A surface that mixes greasy patches with charges of both signs poses an awkward chemical problem: a binder must cover the first without stranding the second away from water. The site on this ribosomal-protein-S18p-alanine acetyltransferase, from an uncultured Candidatus Thioglobus species, was such a surface, and the binder was a nanobody. All structures here were modeled, so every effect on binding is a prediction rather than a measurement.

Target: MAIKFRKATDDDINALHQLDQLSDSEHHWKLDFFSKNKILLAVIDREIAGFLAYQLSDVVEILRISTHPVFHRQGVASALIEQLKQHTLPIWLEVRAGNGRAYGLYKKLNFKETGIRKKYYSDGEDAKIMLFK

Starting nanobody: QVKLEESGGGLVQAGGSLRLSCAASGSISGINSMGWFRQAPGKEREFVADIRTRSGITYYADSVKGRFTIYRDNYKNTVYLQMNSLKPEDTAVYYCNAREILLQEDYWGQGTQVTVSS

Structure prediction before any mutation:
Amino acid sequence: MAIKFRKATDDDINALHQLDQLSDSEHHWKLDFFSKNKILLAVIDREIAGFLAYQLSDVVEILRISTHPVFHRQGVASALIEQLKQHTLPIWLEVRAGNGRAYGLYKKLNFKETGIRKKYYSDGEDAKIMLFK
Amino acid sequence: QVKLEESGGGLVQAGGSLRLSCAASGSISGINSMGWFRQAPGKEREFVADIRTRSGITYYADSVKGRFTIYRDNYKNTVYLQMNSLKPEDTAVYYCNAREILLQEDYWGQGTQVTVSS
Repeated sequence: MAIKFRKATDDDINALHQLDQLSDSEHHWKLDFFSKNKILLAVIDREIAGFLAYQLSDVVEILRISTHPVFHRQGVASALIEQLKQHTLPIWLEVRAGNGRAYGLYKKLNFKETGIRKKYYSDGEDAKIMLFK
Repeated sequence: QVKLEESGGGLVQAGGSLRLSCAASGSISGINSMGWFRQAPGKEREFVADIRTRSGITYYADSVKGRFTIYRDNYKNTVYLQMNSLKPEDTAVYYCNAREILLQEDYWGQGTQVTVSS
């Protein structure tokens, strides 16, 4: 199965919101957050398999990655993150300290832990700050 | 270097409102988030709210959701915390925080006292 990439447009906003509702996230994005940010889509067989929301400045900030449950464990998240390396900028993100799966993925992609933000999430969980240079 | 100046604290009766301000100055172009933490006597500093400077995404501690609103002005130098429906347990010193990811720096204000009387 080939993963294809494209930028999201306004026509995708409702589909992205629905996909986000299927994610394991405790905090789902409101519709307007999808329109305010850059969003890269991963497409498999004409289906949106996942998305990566981000912002650009002197760094790339990953804001959210979601993969449709049907496409889990097919390298969708990894492929989306690899596309961001085309900007040739440092990439940073925050991940829940207890999310070992995501942490392991970022380590495999050569992100390094550069800090911790204590009690950052609403349930009191710490966030780990990770940076790819 | 980044300097942060808080203002807007004070004494208020339970149920009242206050607005805190944090003005950032200095080398601010690399700041990725700004927000507020608080520390009550005998307790650890705890997260209250923050805002991502580029995306505008906000985060809130459960204890303040629905009562507090964080926002910044259009020119990115000042962050505000609107605190409504204040409770005695909100009594604390409130610290502005700014984070610069590339330099791995946290910047802190001197704090502003908020006291909520019953």

Residues are numbered sequentially along each chain, not by an antibody scheme. At the start, the nanobody's CDR2 reached the target's Glu61, Glu94 and Tyr120, while CDR3 lay across Trp92, Arg117 and Ile129. Each variant was compared with the parent, the best design up to that point.

The first variant combined S33V in CDR1 with E100S and I101V in CDR3, and was computed to be favorable. Ser33 had only grazed the target's Arg117, whereas Val33 packed against its Trp92, a natural partner for a nonpolar side chain. Val101 kept isoleucine's contact with Trp92 but let go of Ile129, and position 100 had no lasting contact either way. No single substitution could take the credit, and all three were carried forward.

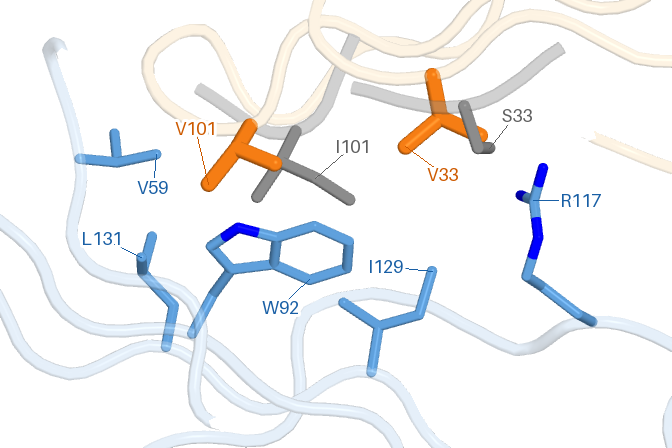
I101V and S33V near the target's Trp92, Arg117 and Ile129, with old side chains in gray, new ones in orange and target residues in blue. Here and below, any dashes link polar atoms that lie close in one sampled model; the discussion ignores those that don't recur across predictions.

R52L, I57A and Y59N, made together in CDR2, were computed to be strongly unfavorable. Arg52 had formed salt bridges with the target's Glu61 and Glu94, while leucine kept only the packing on Trp92. Ala57 traded the target's Leu63 for Trp29, and Asn59 left Trp29 to hydrogen-bond with the backbone of Tyr120. Abandoning the glutamates was a plausible cause, though it was not tested alone.

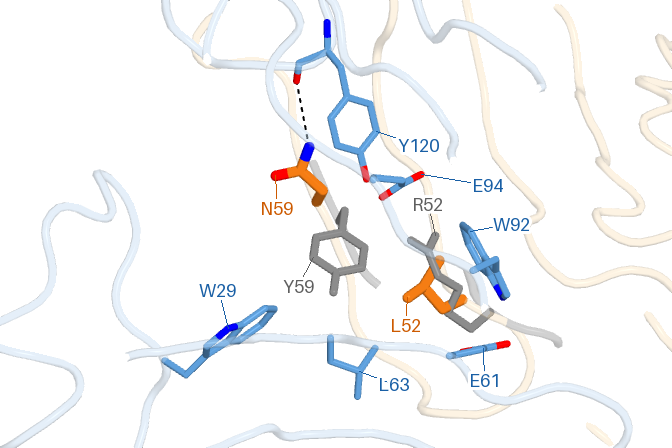
R52L and Y59N, with the target's Trp29, Glu61, Trp92, Glu94 and Tyr120.

Next came Q104L in CDR3, which was computed to be unfavorable. Glutamine had rested on the target's Thr114 and Leu131, but leucine reached only Thr114. Its branched shape may have fitted this spot poorly.

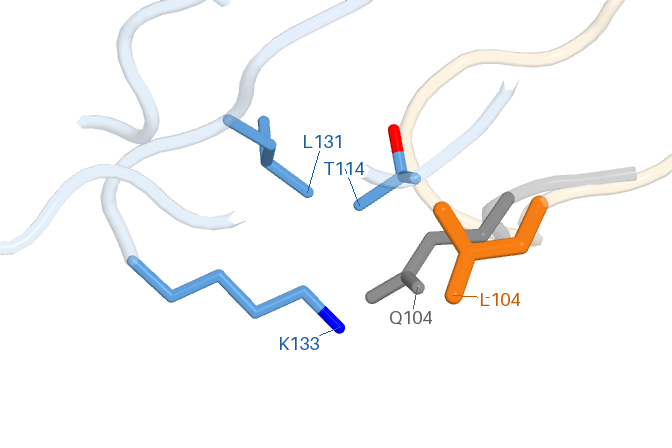
Q104L beside the target's Thr114, Leu131 and Lys133.

I57L in CDR2 was computed to be about neutral. Both isomers packed on the target's Leu63, which suggested that this contact was indifferent to where the side chain branched. The parent kept isoleucine.

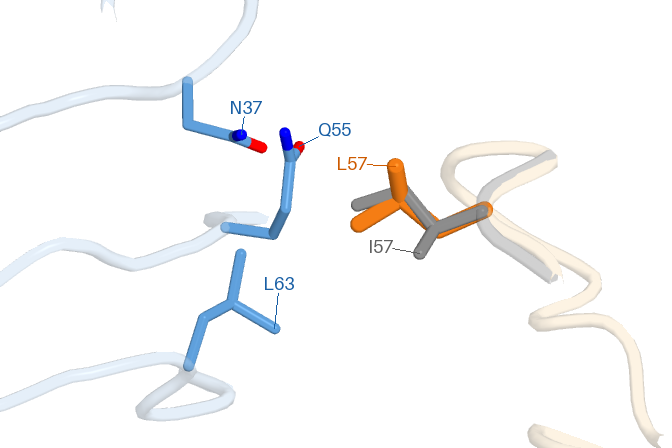
I57L with the target's Asn37, Gln55 and Leu63.

For Q104A, the computed effect was favorable, and this variant became the parent. Alanine touched the target's Thr114 and gave up Leu131, just as leucine had, so contacts alone did not explain their opposite outcomes. A small side chain may simply have sat more easily against this strand.

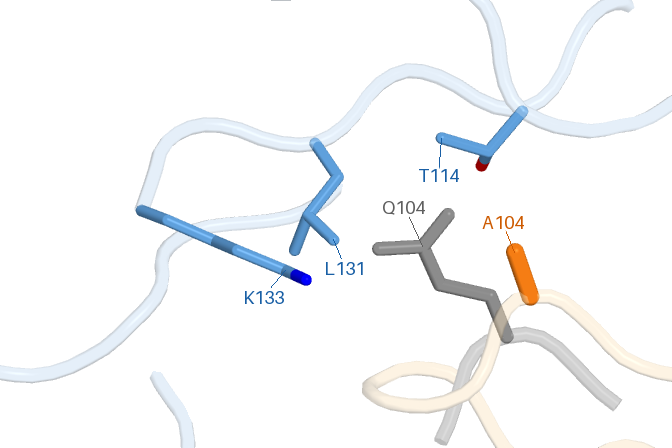
Q104A near the target's Thr114, Leu131 and Lys133.

A variant carrying S55L in CDR2 with R99N and V101R in CDR3 was computed to be highly unfavorable. In the parent, Ser55 lay against the target's Gln55, Arg99 hydrogen-bonded to Thr114 and packed on Ile129, and Val101 touched Trp92. The new complex could not be modeled reliably, leaving no way to apportion the blame.

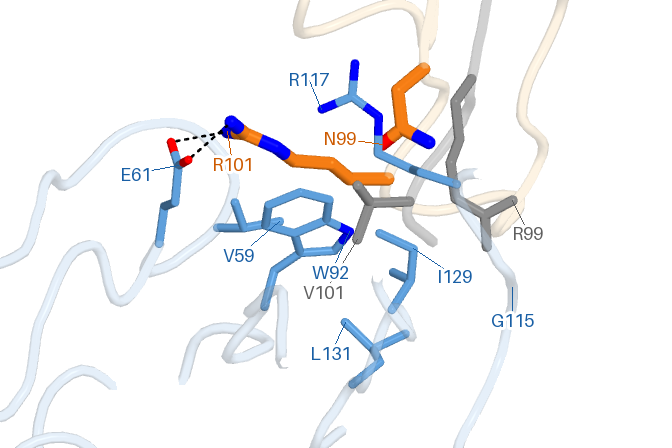
V101R and R99N amid the target's Trp92, Arg117, Ile129 and Leu131.

With L102S in CDR3, the computed change was sharply unfavorable. Leucine had covered the target's Val59 and Pro90, whereas serine retained only a backbone hydrogen bond to Lys133. A short polar group probably left that greasy patch bare. Elsewhere, the nanobody's Asp50 lost its hold on the target's Tyr120.

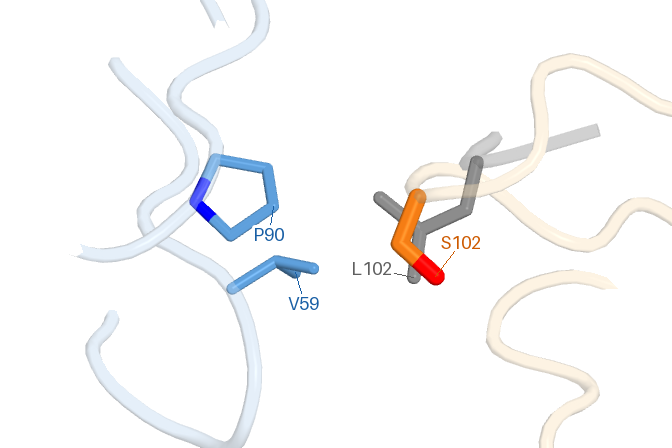
L102S opposite the target's Val59 and Pro90.

A104H was computed to be very unfavorable. Histidine kept alanine's contact with the target's Thr114 and regained Leu131, so touching more of the surface was no guarantee of improvement. The ring may have been too bulky here.

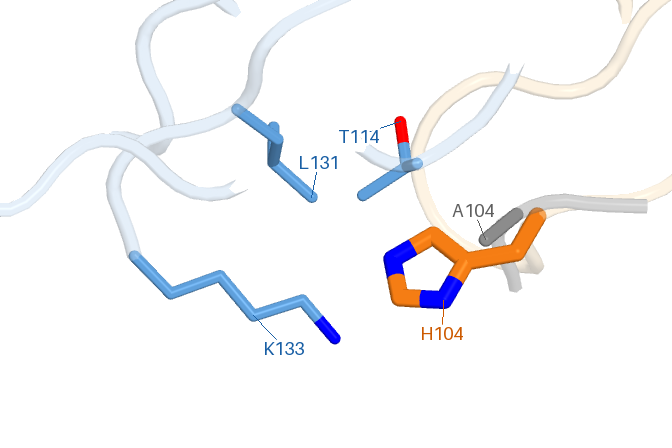
A104H with the target's Thr114, Leu131 and Lys133.

At the same position, A104P was computed to be unfavorable by a wide margin. Proline made no consistent contact with the target, and the nanobody's Arg99 lost its hydrogen bond to the backbone of Thr114. Although compact, proline restricts the backbone and lacks an amide hydrogen, which may have distorted CDR3.

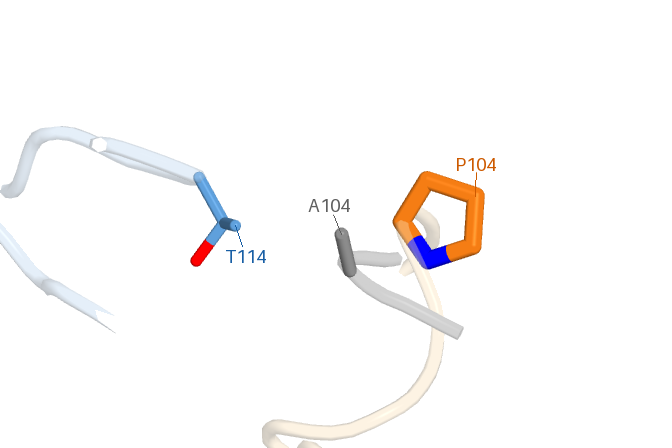
A104P and the target's Thr114.

L102F gave a strongly unfavorable computed result. Where leucine had fitted against the target's Val59 and Pro90, phenylalanine yielded no trustworthy binding arrangement. Taken with the serine variant, this suggested that the position needed the right size and shape as well as nonpolar character.

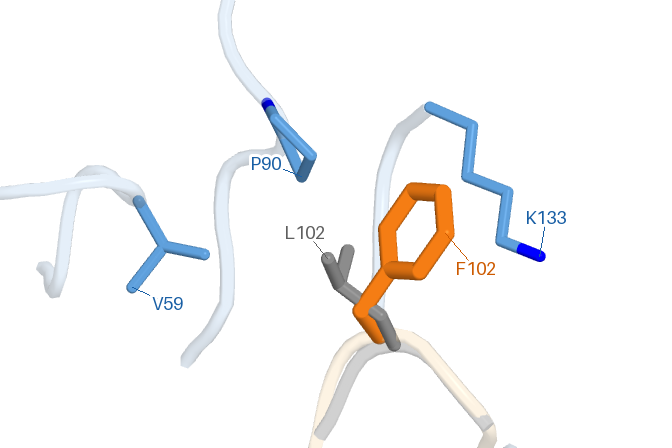
L102F near the target's Val59, Pro90 and Lys133.

V33K in CDR1 was computed to be markedly unfavorable. Lysine preserved valine's packing on the target's Trp92 and added a salt bridge to Glu94, but it also brought a positive charge close to Arg117. The nanobody's Arg99 ended up near Arg117 too, and its Arg52 slipped off Trp92. Crowding of like charges probably outweighed the new ion pair.

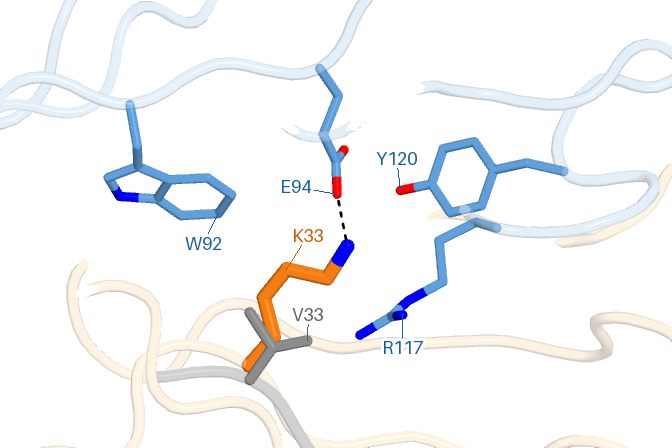
V33K among the target's Trp92, Glu94, Arg117 and Tyr120.

The combination of R54K and I57L in CDR2 with D106Y in CDR3 was computed to be heavily unfavorable. The parent's Arg54 had paired with the target's Asp58, Ile57 had packed on Leu63, and Asp106 had paired with Arg117. No dependable model of the variant complex emerged. Since I57L had been neutral in an earlier parent, suspicion fell on the other two substitutions, without separating them.

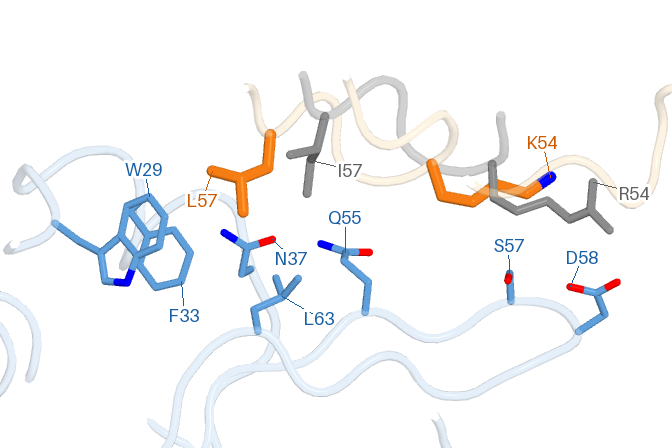
I57L and R54K, with the target's Gln55, Ser57, Asp58 and Leu63.

On its own, R54A was computed to be unfavorable. Arginine had packed on the target's Ser57 while forming its salt bridge to Asp58, and alanine merely brushed Ser57. This acidic loop seemed to reward a long, positively charged partner.

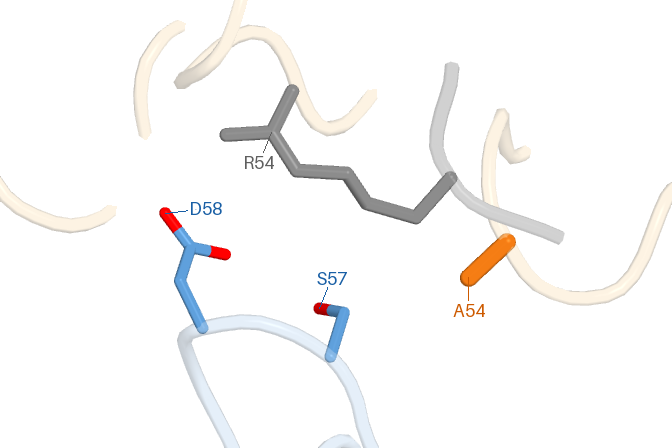
R54A facing the target's Ser57 and Asp58.

The computed effect of R99L in CDR3 was favorable, and leucine was carried forward. It surrendered arginine's hydrogen bonds to the target's Thr114 but still packed on Ile129, while the nanobody's Glu44 gained contact with the target's Lys119. Leucine likely supplied the useful nonpolar contact without the cost of holding a positive charge in the neighborhood of Arg117.

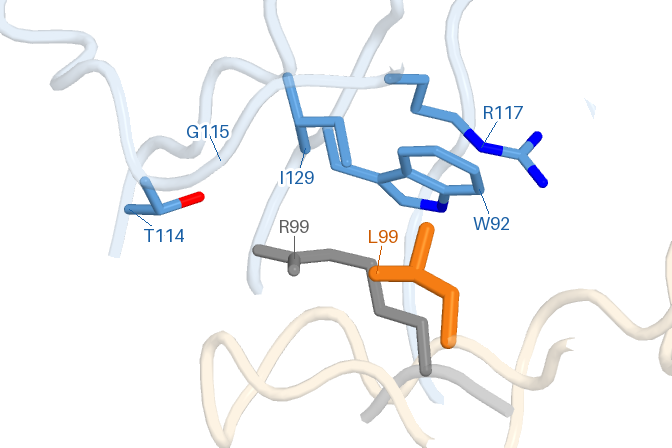
R99L with the target's Thr114, Arg117 and Ile129.

L99A was computed to be strongly unfavorable. Alanine no longer reached the target's Ile129 and only skimmed Arg117. Both residues were uncharged, so removing the charge was apparently not enough: the position also needed bulk to cover Ile129.

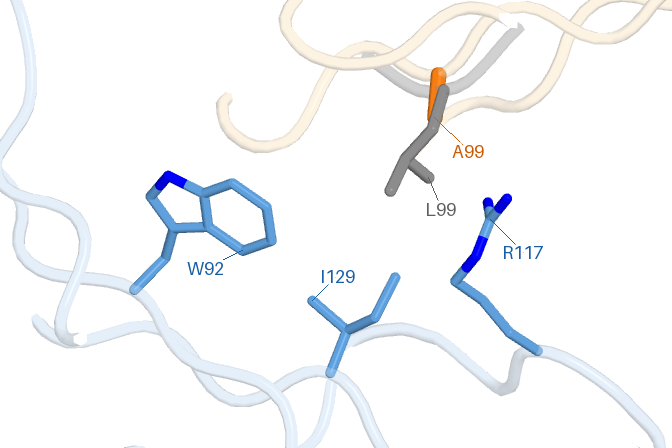
L99A near the target's Trp92, Arg117 and Ile129.

The best design overall was the R99L variant, which also carried S33V, E100S, I101V and Q104A. It was computed to be far more favorable than the starting nanobody, and its interface was modeled with confidence.

Final nanobody: QVKLEESGGGLVQAGGSLRLSCAASGSISGINVMGWFRQAPGKEREFVADIRTRSGITYYADSVKGRFTIYRDNYKNTVYLQMNSLKPEDTAVYYCNALSVLLAEDYWGQGTQVTVSS

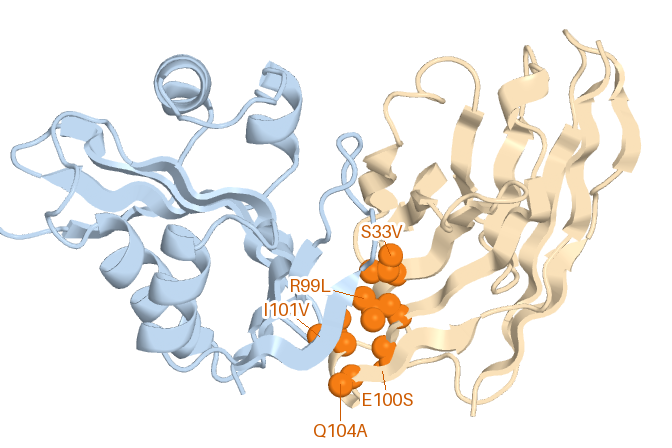
The whole final complex, with the target in pale blue, the nanobody in pale orange and side chains that differ from the start as orange spheres.

For this target, the predictions favored medium-sized aliphatic side chains on the greasy patches: the nanobody's Leu99 on the target's Ile129, Leu102 on Val59, Pro90 and Leu131, and Ile57 or leucine on Leu63. Val33 and Val101 covered the target's Trp92, though their benefit was only seen as part of a combination. Position 104 did best with alanine.

Around those patches, the models favored matched charges, with the nanobody's Arg54 on the target's Asp58 and, on less direct evidence, Arg52 between Glu61 and Glu94. The nanobody's Asp50 and Asn97 engaged the target's Arg117, and Phe47 and Asp50 met Tyr120, but these were never varied. The predictions argued against lysine at position 33, trimming positions 54 or 99 to alanine, serine or phenylalanine at 102, and bulk or proline at 104.